Side-chain swaps in an antibody Fv modelled against a Selenomonas helix-turn-helix protein

The target is a putative helix-turn-helix protein of the YlxM / p13-like family from Selenomonas, and the sequence used may be one domain of it.

Target sequence: MNQKSKDARSQLKRATRREFERLVYEAMLTPMQEHIIRLHIVKDVSVPIIAMRMALSETTVRNNLAAIYDKVAKI

Starting Fv: VH: EVQLVQSGAEVKKPGASVKVSCKASGYTFTLFSIYWVRQAPGQGLEWIGEIYAGSGNKNFNEKFKSRATLTVDTSTSTAYLELSSLRSEDTAVYYCARNPHFDYWGQGTLVTVSS VL: DIQMTQSPSSLSASVGDRVTITCKASQNIDIYVAWFQQKPGKAPKGLIRSANILLSGVPSRFSGSGSGTDFTLTISSLQPEDFATYYCQQGLFMPLTFGQGTKVEIK

Predicted structure:
């Protein structure tokens, strides 16, 4: 994960509820991506568990997390 | 104003490939995903997949994954759907749409697959 | 795949009527439903996202509600331009899936 993505993840983790909702809205996340990021960042659910709950591969979850962080970094 | 303009209608034989283009204007292309949806005559809507123009991240309907290729050209703000090994049941209008929320749709591209 | 089942498949209504269309998901999709309008020969047009959020430029006579598996689109006072086919769509699980459509016709 590159430095811009690490910074975006950090920003999401430290965000207030209002700021998190603003970031999710402004990042133009898909519904699936929104659900993934809420599980992962807000609920602290691991990638394997997210994959199981959403019927996705772990690779698909990780790829969508990378896209989410790229979207957030471009705000 | 946001616009998505698609390439013109195509007639193909079974086994051929088709490549539909979707040119975006009026917004920063690399901030959004492009969804591809098709509609067979007289039928409902079917999701093919999506591509995030910022990184090339793709998500596919597994039904199409082996035959569909999604690409973007950021220099021309254009997304492409290529569907190979065409069959008669692939006859449909193919749409691109901007995510999030499917707020803007292309006009559709009729692809007819017949012997 | 998540099945999205709309009711009714078609309906006849008059200008001014309240129209209600329902959509049932085969499993819990939280709030991740969208509604679309499509007129013959035209691309679909987005109406509602996330169950109840109107898209920009959509008239306030359109509203959505629901969560979990049961969702509703309501048109409070049907207008001549609202005669169309309406689709629900779930966005949570791959593949994204649409309902079969509800055709709203003039009575």
């Amino acid at each position: 994960m590159n430095q811009k993505s690490k910074d975006a993840r950090s920003q999401l983790k430290r965000a207030t509820r209002r700021e998190f909702e603003r970031l999710v809205y402004e990042a133009m996340l898909t519904p699936m991506q929104e659900h993934i990021i809420r599980l992962h960042i807000v609920k602290d659910v691991s990638v394997p568990i997210i994959a199981m709950r959403m019927a996705l591969s772990e690779t698909t979850v990780r790829n969508n997390l990378a896209a989410i962080y790229d979207k957030v970094a471009k705000i | 104003e946001v616009q998505l303009v698609q390439s013109g209608a195509e007639v193909k034989k079974p086994g051929a490939s088709v490549k539909v283009s979707c040119k975006a204007s009026g917004y920063t292309f690399t901030l959004f995903s492009i969804y591809w949806v098709r509609q067979a005559p007289g039928q409902g809507l079917e999701w093919i997949g999506e591509i995030y123009a910022g990184s090339g991240n793709k998500n596919f309907n597994e039904k199409f994954k082996s035959r569909a290729t999604l690409t973007v050209d950021t220099s021309t703000s254009t997304a492409y759907l290529e569907l190979s090994s065409l069959r008669s049941e692939d006859t449909a209008v193919y749409y691109c749409a901007r995510n999030p929320h499917f707020d803007y749709w292309g006009q559709g591209t009729l692809v007819t697959v017949s012997s | 795949d998540i099945q999205m089942t709309q009711s009714p498949s078609s309906l006849s209504a008059s200008v001014g009527d309240r129209v209600t269309i329902t959509c049932k998901a085969s499993q819990n999709i939280d709030i991740y439903v969208a509604w679309f309008q499509q007129k013959p020969g035209k691309a679909p047009k987005g109406l509602i996202r996330s169950a109840n959020i109107l898209l920009s430029g959509v008239p306030s006579r359109f509203s959505g509600s629901g969560s979990g598996t049961d969702f509703t689109l309501t048109i409070s006072s049907l207008q001549p331009e609202d005669f169309a086919t309406y689709y629900c769509q779930q966005g949570l699980f791959m593949p994204l899936t649409f309902g079969q459509g509800t055709k709203v016709e003039i009575k």

The site is mostly helical. One stretch of the target supplies Met28, Pro31, Met32 and His35, another supplies the nonpolar Met54 and Leu56, and a more polar face carries Asn64, Ala67, Asp70, Lys71 and Lys74.

Binder residues are marked heavy or light and numbered sequentially along each chain, not by an antibody convention. Each step makes one or two swaps in the running best, initially the starting Fv. All structures and outcomes come from computation, not from experiment.

1. The first step pairs light I29V with light M94I. Light Ile29, in CDR-L1, makes no lasting contact with the target, while light Met94, in CDR-L3, rests against target Met32 and Leu56. Bearing both swaps, the binder is predicted to bind about as strongly as before, and neither is kept. Light Val29 also stays clear, and light Ile94 retains Met32 but not Leu56, which suggests some tolerance for other sizeable nonpolar side chains there.

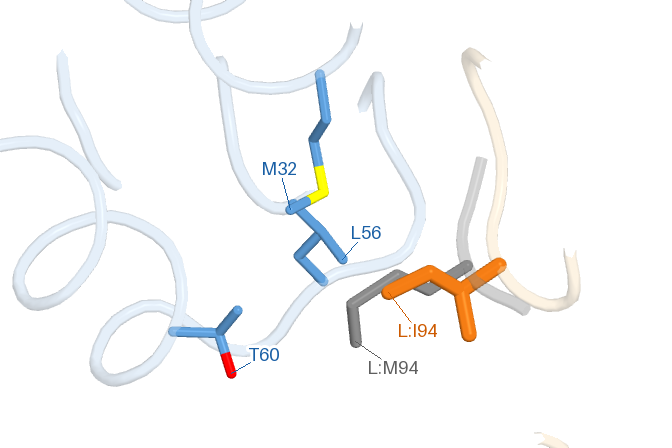
Light M94I is shown with the old side chain in gray, the new one in orange, and target Met32, Leu56 and Thr60 in blue. Only one of the repeated predictions is pictured each time, with dashes for its possible hydrogen bonds; a bond that most other predictions lack is treated as absent in the text.

2. Light D30Y replaces a CDR-L1 aspartate that only grazes target His35. Predicted affinity following the swap turns out higher, and this design becomes the running best. Light Tyr30 lies against His35, probably because a flat aromatic ring offers the imidazole more surface than a short carboxylate does.

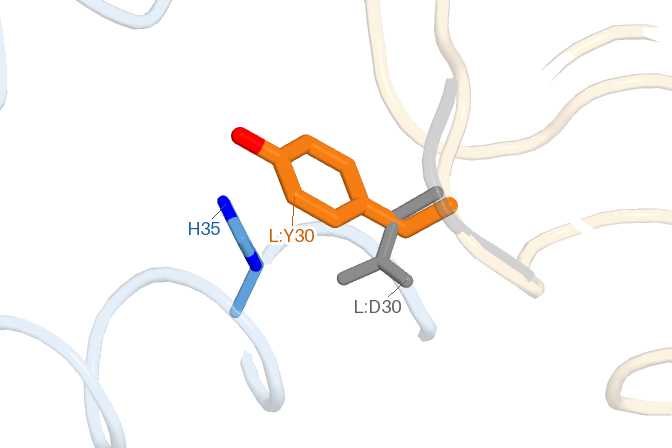
Light D30Y is shown beside target His35.

3. Light F93I changes the CDR-L3 phenylalanine that leans on target Met54. The computed affinity trails that of the running best, so the phenylalanine stays. Light Ile93 scarcely reaches Met54, and heavy Asn57 loses contact with target Ala67. A shorter, β-branched side chain seems a poor substitute for a ring against this methionine.

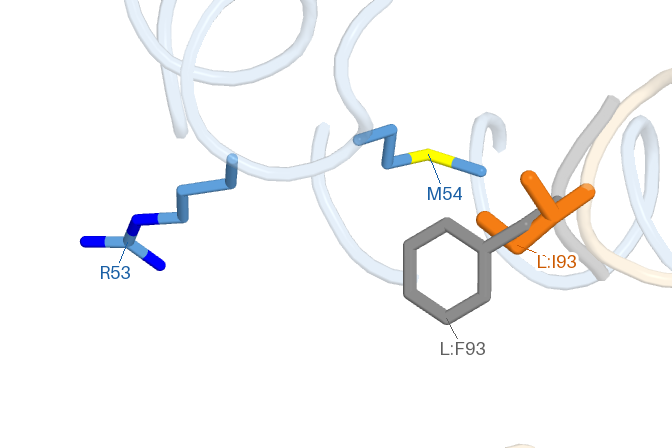
Light F93I is shown with target Arg53 and Met54.

4. Light G91Q and light M94L arrive together in CDR-L3. Light Gly91 shares a backbone-to-backbone hydrogen bond with target Met32, and light Met94 contacts target Met32 and Leu56. The pair strengthens modelled binding and is carried forward. Light Gln91 keeps the hydrogen bond and adds contact with target Pro31, while light Leu94 holds both of the methionine's partners. Light Tyr32 loses contact with target Glu34. Covering the proline may help, but the gain cannot be assigned to either swap alone.

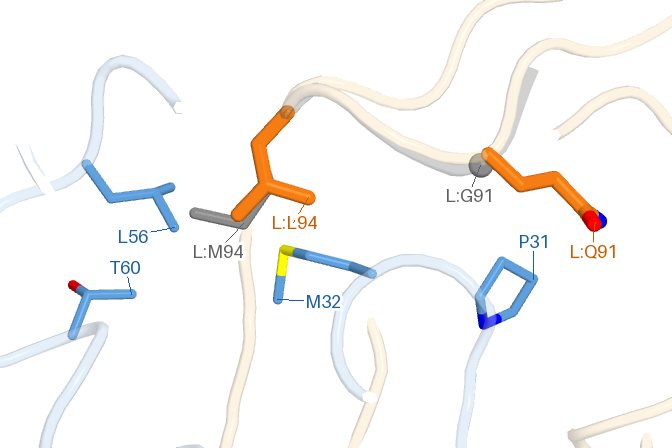
Light G91Q and M94L are shown with target Pro31, Met32, Leu56 and Thr60.

5. Light Y30L and light L92F alter two residues that both sit against target His35. Binding is estimated to diminish sharply, and both swaps are dropped. Light Phe92 still meets His35, but light Leu30 only brushes it. Light Tyr32 loses its packing and hydrogen bond with His35, and light Gln91 loses its backbone bond to target Met32. The cluster around the histidine appears sensitive to shape, although either swap could be responsible.

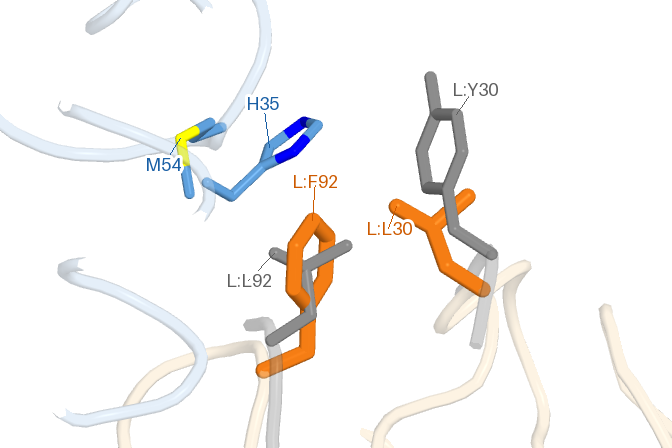
Light Y30L and L92F are shown with target His35 and Met54.

6. Light L94A shortens the leucine lying against target Met32 and Leu56. The variant is expected to bind far more loosely than the running best, which stands. Light Ala94 has no stable contact, and the losses extend to CDR-H2, including the hydrogen bond from heavy Asn59 to target Asn64. Unlike methionine, isoleucine or leucine, alanine is probably too small to reach this nonpolar patch and help seat the Fv.

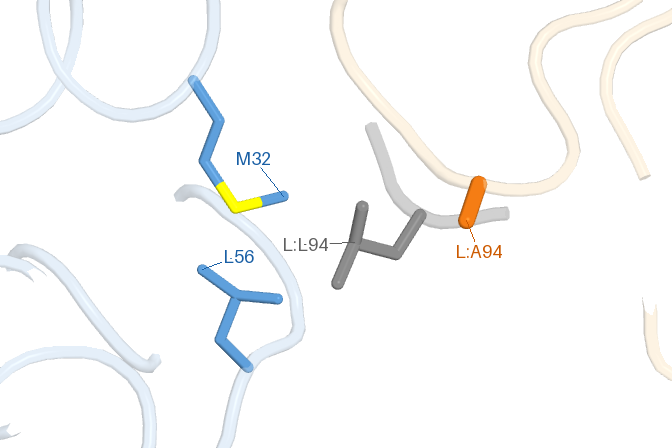
Light L94A is shown with target Met32 and Leu56.

7. Heavy Y52H replaces a CDR-H2 tyrosine that lies across target Ala67, Asp70 and Lys71 and hydrogen-bonds to Asp70. With this swap, the binder is predicted to bind far less strongly, so the tyrosine remains. Heavy His52 merely skims Lys71. Light Arg49 gains contact with target Tyr25, but hydrogen bonds from heavy Asn59 to target Asn64 and from light Gln91 to target Met32 disappear. The smaller ring presumably cannot both cover the helix and reach Asp70.

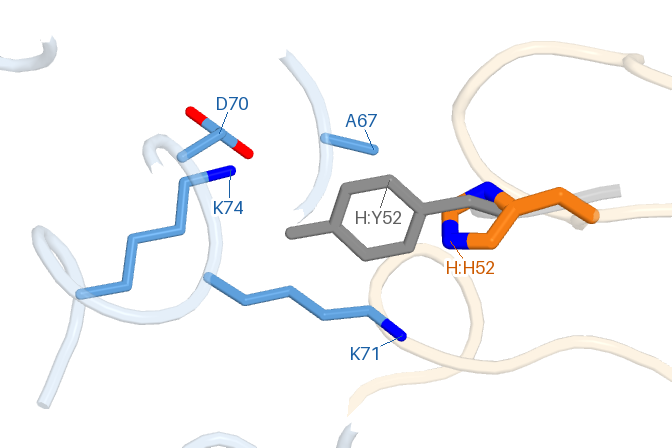
Heavy Y52H is shown with target Ala67, Asp70, Lys71 and Lys74.

8. Light F93L returns to the phenylalanine beside target Met54. Computed affinity turns out much lower, and the swap is discarded. Light Leu93 still contacts Met54, yet heavy Tyr52, Asn57 and Asn59 lose interactions with target Asp70, Ala67 and Asn64, respectively. The local contact does not explain so large a drop. Taken with step 3, it suggests that the ring helps orient the whole binder.

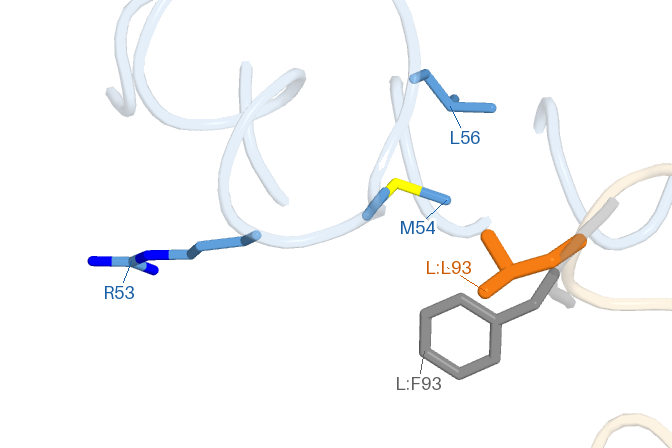
Light F93L is shown with target Arg53, Met54 and Leu56.

9. Heavy S55N lengthens a CDR-H2 serine that lightly touches target Ala67. The predicted affinity roughly equals that of the running best, which is retained. Heavy Asn55 makes only glancing contact with target Ala66, Ala67 and Asp70, while heavy Asn57 picks up target Asn63. The position seems too peripheral for this exchange of small polar residues to matter.

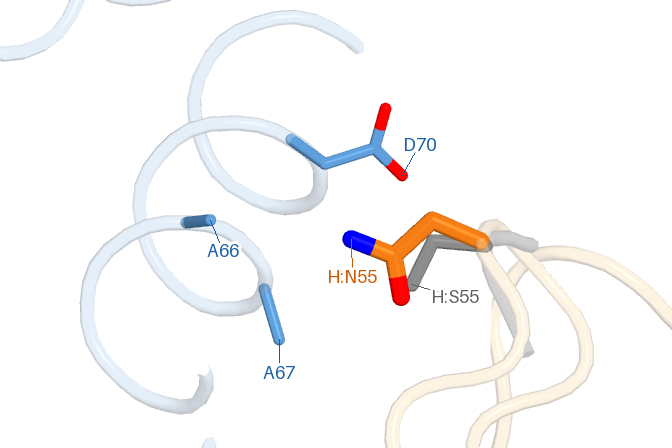
Heavy S55N is shown with target Ala66, Ala67 and Asp70.

10. Heavy Y52Q puts a flexible amide in place of the tyrosine spanning target Ala67, Asp70 and Lys71. The swap weakens modelled binding and is not kept. Heavy Gln52 hydrogen-bonds to target Asn64 instead, while heavy Asn59 loses its own bond to that residue. Heavy Leu31 and Asn57 also part from target Lys74 and Ala67, respectively. As with histidine, a smaller polar side chain apparently cannot replace the tyrosine's surface and reach.

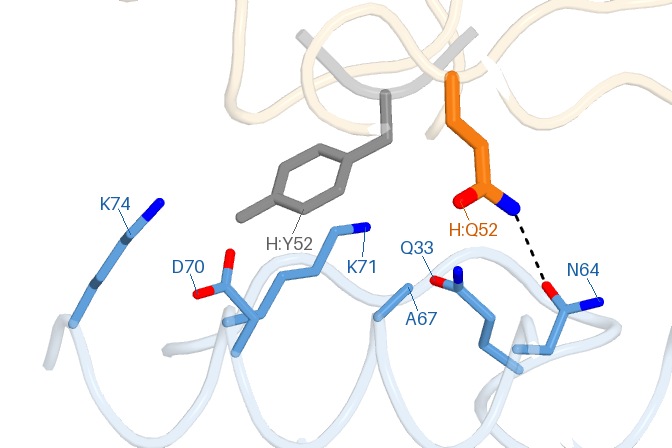
Heavy Y52Q is shown with target Gln33, Asn64, Ala67, Asp70, Lys71 and Lys74.

11. Heavy S33D introduces a negative charge at a CDR-H1 serine that just reaches target Lys71. The swap is estimated to boost binding and joins the running best. Heavy Asp33 forms a salt bridge with Lys71, and turning a marginal contact into a charge pair is the likely source of the gain.

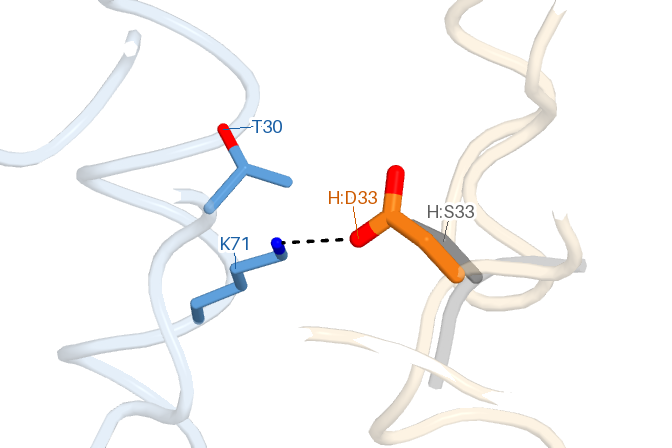
Heavy S33D is shown with target Thr30 and Lys71.

12. Heavy F32L exchanges the CDR-H1 phenylalanine resting on target Met28. Expected binding is on par with the running best, so the phenylalanine is left in place. Heavy Leu32 meets Met28 too, implying that nonpolar bulk suffices here without an aromatic ring.

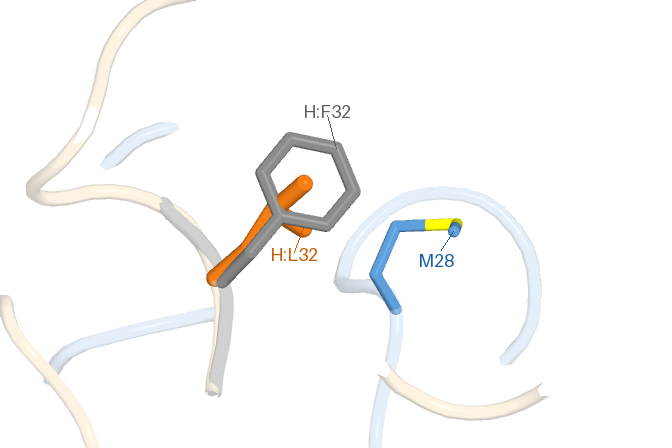
Heavy F32L is shown beside target Met28.

13. Heavy D33P substitutes proline for the aspartate paired with target Lys71. Carrying it, the binder is predicted to bind much more weakly, and the aspartate stays. Heavy Pro33 settles against target Thr30, and the Fv shifts on the target. Some new contacts form, but heavy Tyr52 gives up target Ala67 and Asp70. The lost salt bridge probably contributes, and proline's constrained backbone may add to the cost.

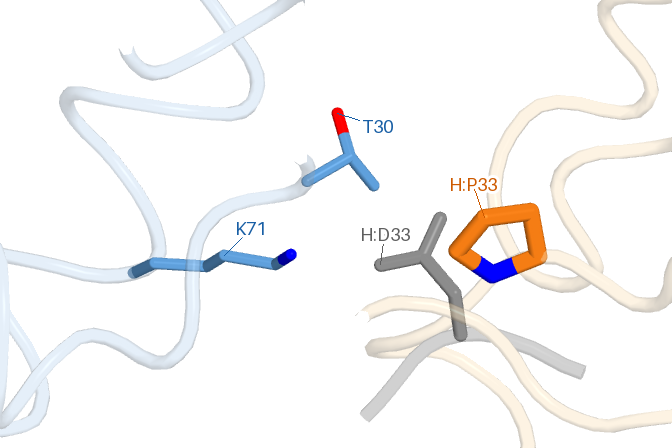
Heavy D33P is shown with target Thr30 and Lys71.

14. Light Q91I replaces the glutamine that contacts target Pro31 and bonds through its backbone to target Met32. Modelled affinity comes out lower, so the glutamine is retained. Light Ile91 keeps the proline contact, but the backbone bond is lost, as is the hydrogen bond from light Tyr32 to target His35. Since glycine and glutamine both allow the backbone bond, branching close to the main chain may disturb its geometry.

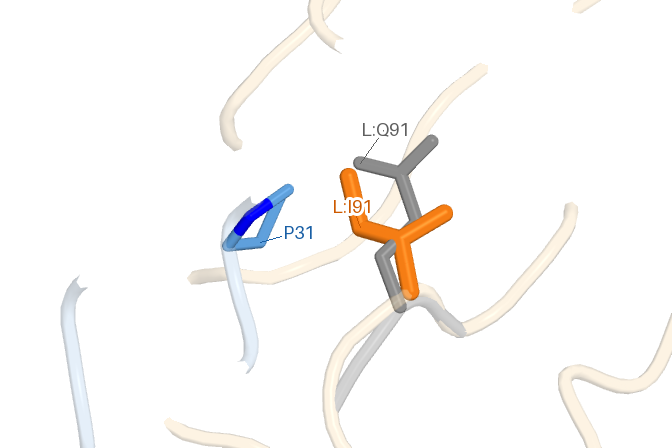
Light Q91I is shown beside target Pro31.

15. Heavy L31R is combined with heavy F102E. Heavy Leu31, in CDR-H1, lies against target Lys74, whereas heavy Phe102, in CDR-H3, has no persistent target contact. The predicted affinity conferred by the pair exceeds that of the running best, and both are kept. Heavy Arg31 hydrogen-bonds to the backbone of target Glu26, and the backbone of heavy Gly54 gains a bond to Lys74. These bonds plausibly explain the gain. Heavy Glu102 makes no steady contact, though an indirect contribution cannot be excluded.

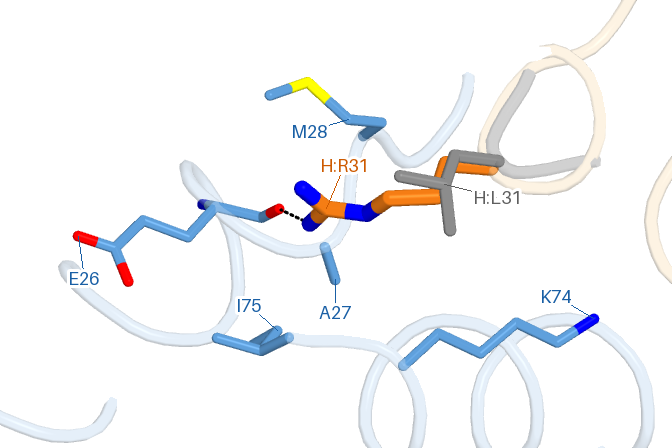
Heavy L31R is shown with target Glu26, Ala27, Met28, Lys74 and Ile75.

The best design overall emerges from step 15 and is predicted to bind far better than the starting Fv, with a confidently modelled interface. It carries heavy L31R, S33D and F102E and light D30Y, G91Q and M94L.

Final Fv: VH: EVQLVQSGAEVKKPGASVKVSCKASGYTFTRFDIYWVRQAPGQGLEWIGEIYAGSGNKNFNEKFKSRATLTVDTSTSTAYLELSSLRSEDTAVYYCARNPHEDYWGQGTLVTVSS VL: DIQMTQSPSSLSASVGDRVTITCKASQNIYIYVAWFQQKPGKAPKGLIRSANILLSGVPSRFSGSGSGTDFTLTISSLQPEDFATYYCQQQLFLPLTFGQGTKVEIK

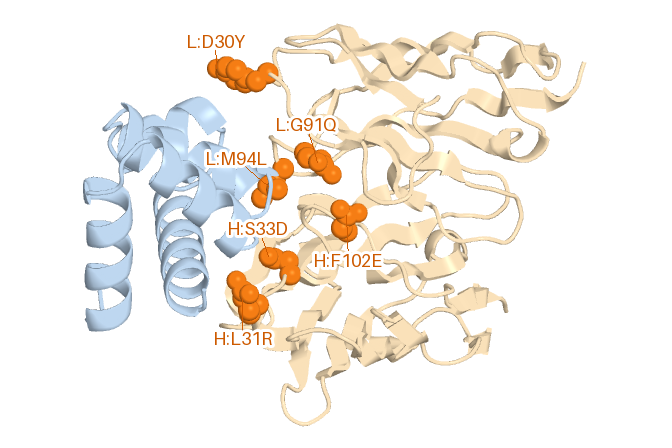
The whole final complex is shown with the target in pale blue, the binder in pale orange, and side chains that differ from the start as orange spheres.

On the light chain, the predictions favor close aromatic and nonpolar packing. Light Tyr30, Tyr32 and Leu92 gather around target His35, and light Phe93 suits target Met54 better than either aliphatic replacement. Light position 94 needs a sizeable nonpolar side chain, such as leucine, facing target Met32 and Leu56. Light Gln91 covers target Pro31 while preserving the backbone bond to Met32.

On the heavy chain, they favor Tyr52 across target Ala67, Asp70 and Lys71, together with an aspartate at position 33 to pair with that lysine. Heavy Asn57 and Asn59 hydrogen-bond to target Asn64, and heavy position 32 accepts phenylalanine or leucine against target Met28. Heavy Arg31, which reaches the backbone of target Glu26, is favored in combination with heavy Glu102.

The predictions argue against histidine or glutamine at heavy 52, proline at heavy 33, isoleucine at light 91, isoleucine or leucine at light 93, alanine at light 94, and light Y30L combined with L92F. Several of these also cost contacts on the other chain, so a swap is best judged across the whole interface.